# Mutational analysis of a nanobody designed against a VbhA family antitoxin

The target was an antitoxin VbhA family protein from Burkholderiaceae, or possibly one domain of it.

Target sequence: MAKKLNSTERQRELRERFRQADAISRLEGYEPDDFEEAQKERLIVGEITAEEFIAIMAAYAREGALGRMR

The site was largely helical. It comprised a hydrophobic surface around target F18, F53, I54 and M57, and a helix end and loop bearing target E28 and Y30.

Starting nanobody (VHH) sequence: EVQLLESGGGLVQAGDSLRLSCAASGRTLSNYVIGWFRQAPGKEREFVAAITWSIGITYYADSVKGRFTISRDNAKNTVYLQMNSLKPEDTAIYYCAAASPFLLLFFGTPEAYVYWGQGTQVTVSS

A model of the two together, with the target as the first chain:
């Protein structure tokens, strides 16, 4: 089956929720990379579900972003 | 690598208070969101509270708001959960966990957390 895109209203809701969370995250000193920003956009447009986004990002964080590659 | 160890659980009476601790070792908790979850027998893990490490923004589940307080002590690399006015329905194993701040929007979802403690039992009798 072809992908389902989120409605314009859903995308606007997600962008606002991310805007608020990202502002706090940046105050915590976190700088997202291009991969992380790309996955966020995929979630917003509806290419992946929240569950898929979380799984991808948690795996990414475990393997590298939490300091194993320093 | 971050290792998390909960302590402070026990058996108390309804209405009592209890303070849980989550001590981190291996690395500091800077750049993490720290959460408390709980799991009663036969139920899924349930979000309780979360705190952002550096600026200390807090979040609470509705069921504990006004009764529980999450805090942290930077010098001890430790997060606390002060639990007041305990009820039998608060009975559970309590876990602390750590997540990337990038996943802050999903602070209530256990799958967002990458490090977990082994848990501490809290039992509230009537």

Residues are numbered sequentially along each chain, without an antibody numbering scheme, and belong to the binder unless assigned to the target. Each mutant was built on and compared with the template, the best design at that point. All structures and binding effects described here were computed, not measured.

## 1. S54N and F106Y

Upon S54N and F106Y, the complex was predicted to form more readily, and this mutant became the template. In CDR2, N54 kept a backbone hydrogen bond to target E28 and directed its side chain to that residue's backbone. In CDR3, Y106 lost target L43 but still laid an aromatic ring against target A50, F53 and I54. Either mutation could have supplied the gain.

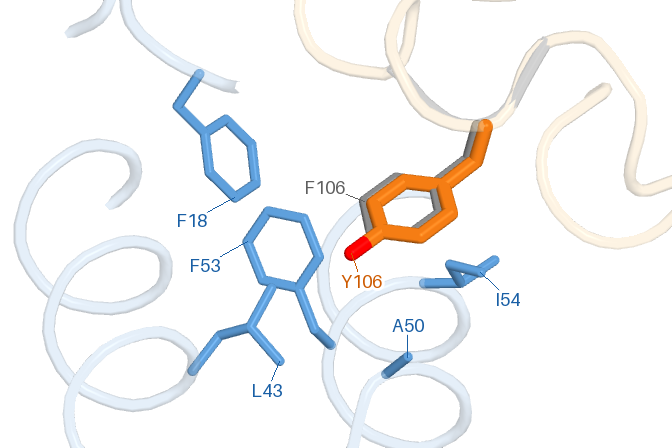
F106Y is shown with target F18, L43, A50, F53 and I54, with the old side chain gray, the new one orange and the target residues blue. These views use one predicted model apiece and draw its polar contacts as dashes; only those that persist from model to model count as bonds in the text.

## 2. Y59W and A112R

Y59W with A112R seemed to diminish predicted affinity sharply, and the pair was discarded. Y59 in CDR2 had grazed target I24, whereas tryptophan found no stable contact. R112 in CDR3 only brushed target I54 and A58, and V114 lost its packing against target A58. Extra bulk at the rim may have disturbed neighboring contacts.

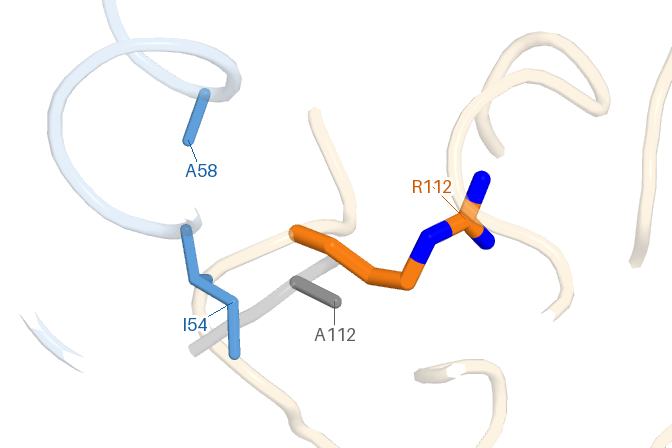
A112R is shown with target I54 and A58.

## 3. I57R and P101L

Modeling suggested that, upon I57R and P101L, the binder gained affinity, and both were carried forward. R57 in CDR2 rested on target I24 as isoleucine had. L101 in CDR3 kept the backbone hydrogen bond to target S25, while its packing moved from target S25 and Y30 to E28 and Y30. N31 also reached target Y30, although N54 stopped packing against target E28. Leucine may have fitted this helix end better, but its effect was not isolated.

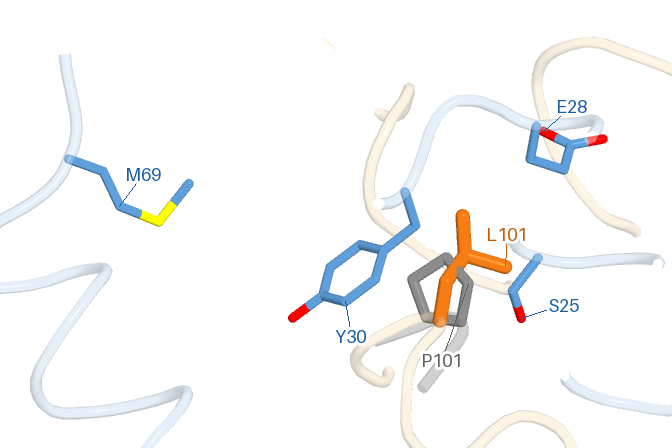
P101L is shown with target S25, E28, Y30 and M69.

## 4. F102W and Y115F

In the model, F102W and Y115F left the interface about as strong, and the template stood. In CDR3, W102 added target D22, E37 and a hydrogen bond to the target E36 backbone, but gave up target F53. F115 settled against target A65, and L103 against target I54 and A58. Exchanging an aromatic partner for acidic neighbors may have offset the wider contact.

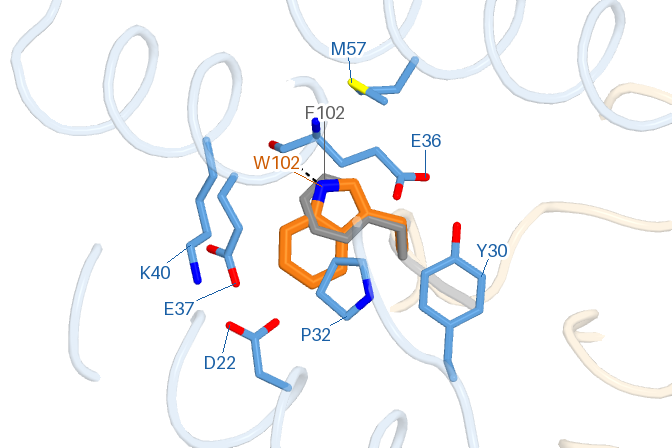
F102W is shown with target D22, Y30, P32, E36, E37, K40 and M57.

## 5. S30A and T52A

Upon S30A and T52A, the complex was predicted to form far less readily, and neither was kept. S30 in CDR1 had only skimmed target E28, but T52 in CDR2 had hydrogen-bonded to it. Alanine, lacking a hydroxyl, lost that bond, and the W53 backbone bond to the same glutamate also disappeared. Disruption of this polar network was the likeliest cause.

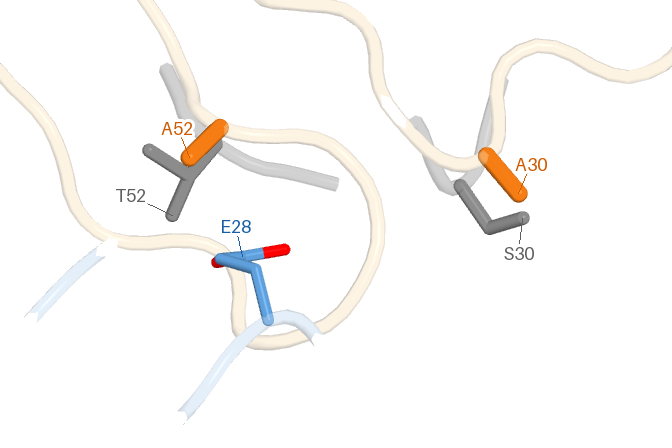
T52A and S30A are shown with target E28.

## 6. V33I and V114I

V33I with V114I appeared to leave computed affinity intact, and the template was unchanged. Neither residue at position 33 engaged the target consistently. In CDR3, I114 extended its packing from target A58 to A61 and R62, while R27 lost packing on target A65 and F102 on target K40.

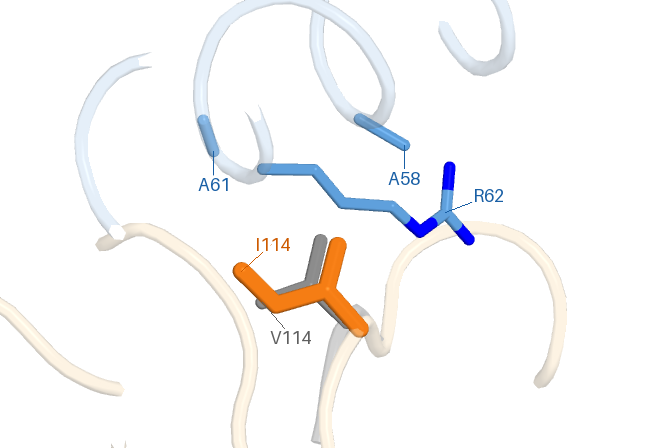
V114I is shown with target A58, A61 and R62.

## 7. N54S and V114I

Modeling suggested that, upon N54S and V114I, the binder retained its affinity, and neither was adopted. Serine, small and polar like asparagine, still hydrogen-bonded to target E28. I114 again covered more of the target helix and F102 again lost target K40, with no net benefit.

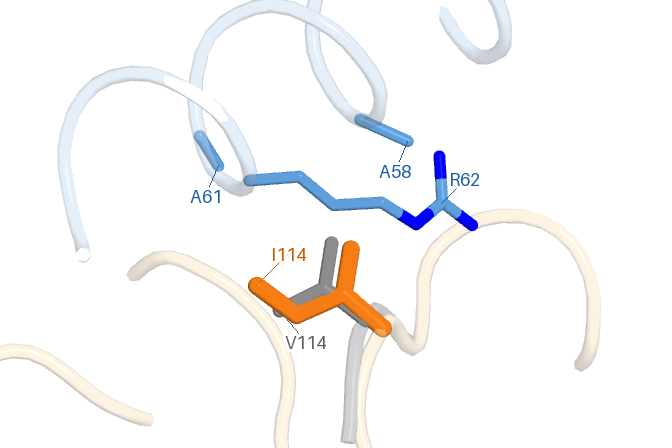
V114I is shown beside target A58, A61 and R62.

## 8. Y106I and V114M

According to the model, Y106I and V114M greatly weakened the interface, and both were dropped. In the template, Y106 lay against target F18, F53 and I54, and V114 against target A58. The mutant could not be placed reliably on the target, so no new contacts explained the result. Removing a ring from an aromatic cluster was one plausible cause.

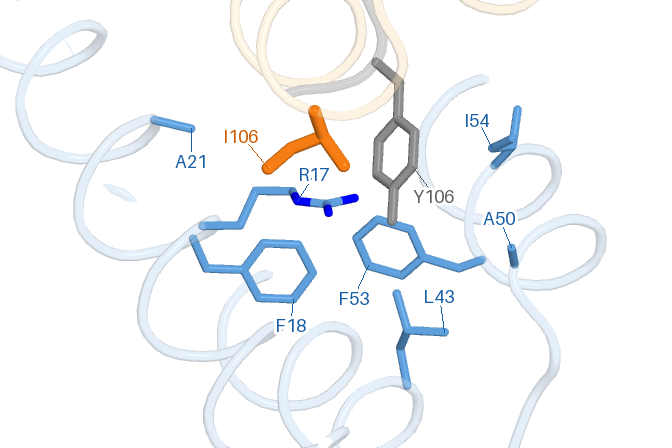
Y106I is shown with target residues including F18, A50, F53 and I54.

## 9. N54T and L101R

Upon N54T and L101R, the complex was expected to form much less readily, so the template remained. T54 maintained hydrogen bonds to target E28. R101 kept the leucine's contacts and added a bond to the target E28 backbone, while N31 lost target Y30. The contacts did not explain so large a decline, although partly burying a charge at position 101 may have been costly.

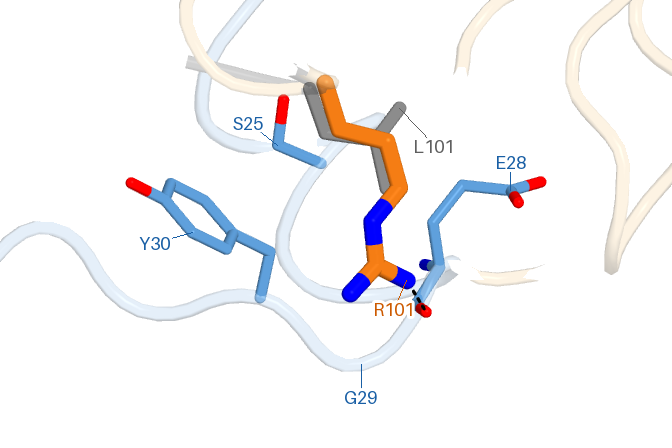
L101R is shown with target S25, E28, G29 and Y30.

## 10. R27H and N54I

R27H with N54I seemed to leave predicted affinity much the same, and the pair was not retained. In CDR1, H27 lost the arginine's contacts with target A65 and M69. Isoleucine at binder position 54 replaced a side-chain hydrogen bond with packing on target E28, keeping the backbone bond. Neither original side chain therefore appeared essential.

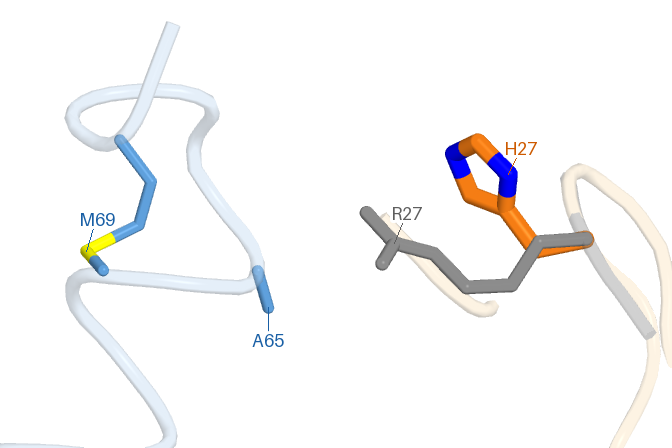
R27H is shown with target A65 and M69.

## 11. Y106I and E111M

Modeling suggested that, upon Y106I and E111M, the binder lost much of its affinity, and the mutant was set aside. The nanobody shifted, placing I106 against target R17, F18 and A21, away from target F53 and I54. M111 in CDR3 met target I54, but hydrogen bonds from R27 to target A65 and from W53 to target E28 were lost. Both Y106I mutants fared poorly, suggesting that the ring anchored CDR3, although the mutation was never tested alone.

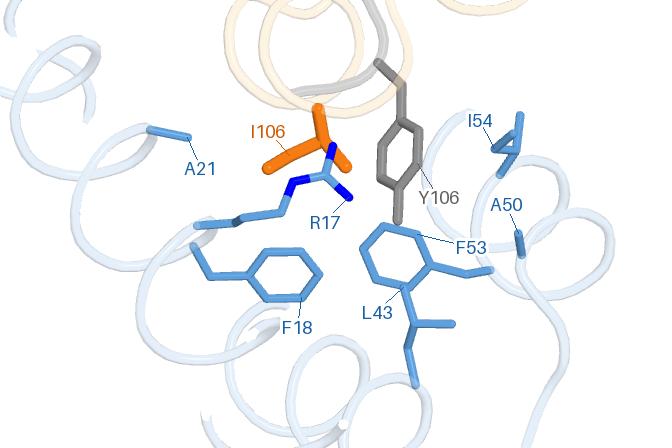
Y106I is shown with target residues including R17, F18, A21, F53 and I54.

## 12. L104P and E111V

In the model, L104P and E111V weakened the interface severely, and neither was kept. In CDR3, P104 touched target A21 instead of I24, while V111 packed against target I54. Proline restricts the backbone and lacks leucine's reach, so it may have strained the loop while removing a hydrophobic contact.

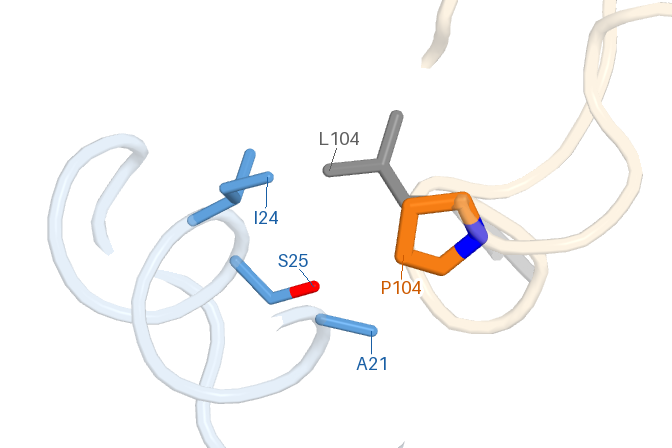
L104P is shown with target A21, I24 and S25.

## 13. N31R and I55K

Upon N31R and I55K, the complex was predicted to form more readily, and this mutant became the template. R31 in CDR1 added a hydrogen bond to target Y30, despite lying near the like-charged target R68. K55 in CDR2 kept the backbone bond to target E28 and extended its packing to target L27. N54 regained packing on target E28 and L103 on target A58. Positive charge near the glutamate may also have helped, but the two mutations were not separated.

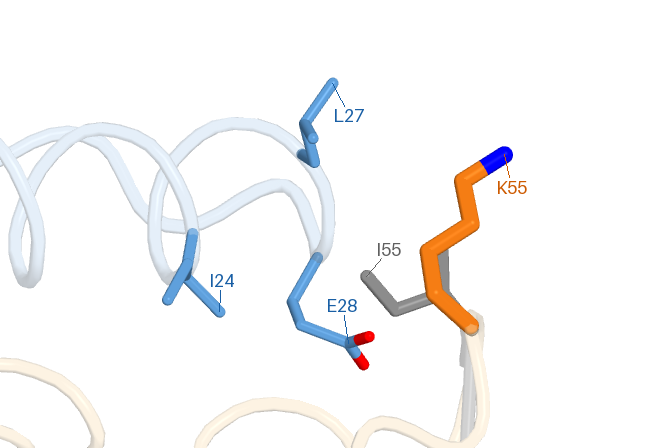
I55K is shown with target I24, L27 and E28.

## 14. Y59V and L103F

Y59V with L103F appeared to reduce computed affinity greatly, and both were discarded. V59 lost a marginal contact with target I24. In CDR3, F103 exchanged target F53 for I54 while staying on target M57 and A58. W53 lost its bond to target E28 and N54 its packing there, suggesting that the bulkier F103 or the smaller V59 had unsettled CDR2.

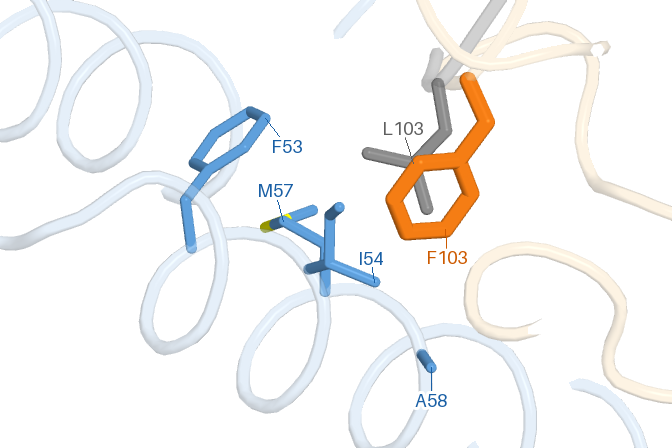
L103F is shown with target F53, I54, M57 and A58.

## 15. N54S and K55R

Modeling indicated that, upon N54S and K55R, affinity held roughly level, and the template stood. R55, also long and cationic, reproduced the lysine's contacts with target L27 and E28. S54 lost a side-chain hydrogen bond but kept its backbone bond to target E28, consistent with this position acting mainly through its backbone.

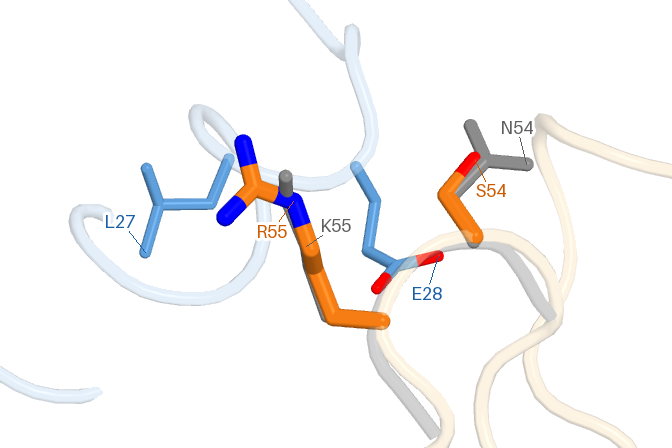
K55R and N54S are shown with target L27 and E28.

## 16. W53S and V114L

According to the model, W53S and V114L left the interface far weaker, and neither was adopted. S53 in CDR2 preserved the backbone bond to target E28. L114 moved from target A58 to A61 and lost a backbone bond to target R62, while L103 lost target A58 and Y106 lost target F18. Tryptophan may have supported the loop conformations, or leucine may have fitted position 114 less well than β-branched valine and isoleucine.

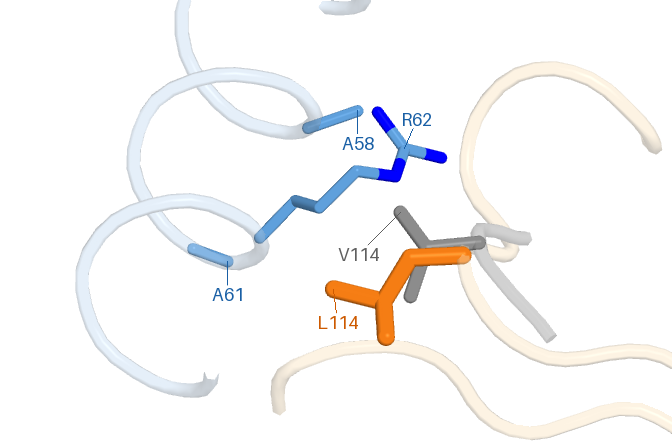
V114L is shown with target A58, A61 and R62.

## 17. N54S and V114I

Upon N54S and V114I, now on the template carrying R31 and K55, the complex was predicted to form about as readily, and the template was kept. S54 retained its backbone bond to target E28. I114 spread across target A58, A61 and R62 but lost its backbone bond to the last. Y32 gained a hydrogen bond to target R68 as L103 lost target A58, and these changes apparently balanced.

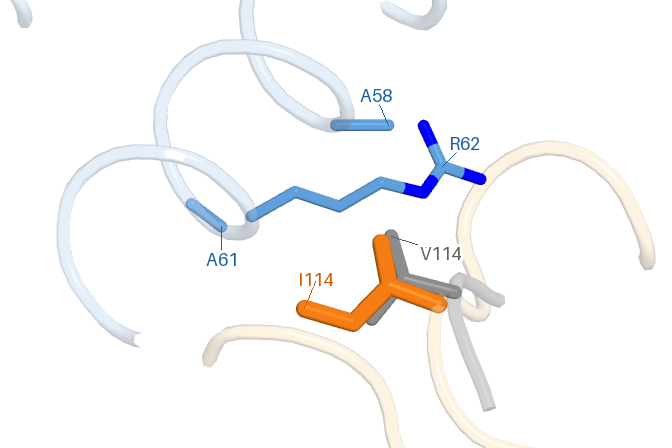
V114I is shown alongside target A58, A61 and R62.

## Final design and interface preferences

Mutant 13 was the best design, carrying N31R, S54N, I55K, I57R, P101L and F106Y. It was predicted to bind far better than the starting nanobody, and its interface was modeled with confidence.

Final sequence: EVQLLESGGGLVQAGDSLRLSCAASGRTLSRYVIGWFRQAPGKEREFVAAITWNKGRTYYADSVKGRFTISRDNAKNTVYLQMNSLKPEDTAIYYCAAASLFLLLYFGTPEAYVYWGQGTQVTVSS

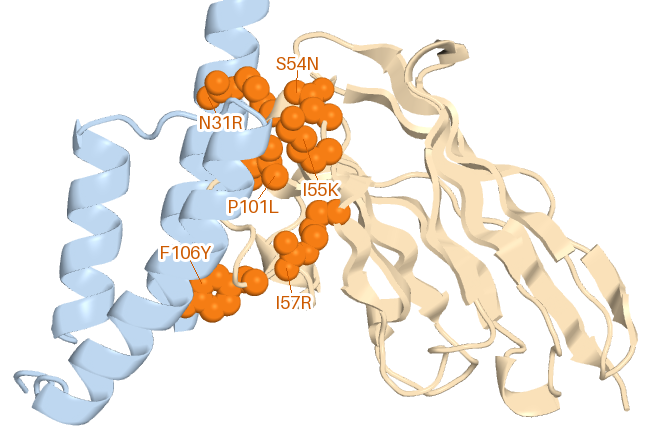
The final complex is shown with the target pale blue, the binder pale orange and the side chains that differ from the start as orange spheres.

The predictions favored a hydrophobic CDR3, with L101 against target E28 and Y30, an aromatic residue at 102 against target Y30, P32 and M57, leucines at 103 to 105, and a ring at 106 against target F18, F53 and I54. They also favored surrounding target E28 with the T52 hydroxyl and the backbone of binder residues 53 to 55. Long cationic side chains suited positions 31, 55 and 57. Position 54 accepted asparagine, serine or isoleucine, and position 114 valine or isoleucine.

The predictions disfavored mutants that removed the T52 hydroxyl or the W53 or Y106 ring, replaced Y59 or E111, or introduced arginine at 101 or 112, phenylalanine at 103, proline at 104, or leucine or methionine at 114. Because the mutations came in pairs, these preferences at individual positions remained inferences.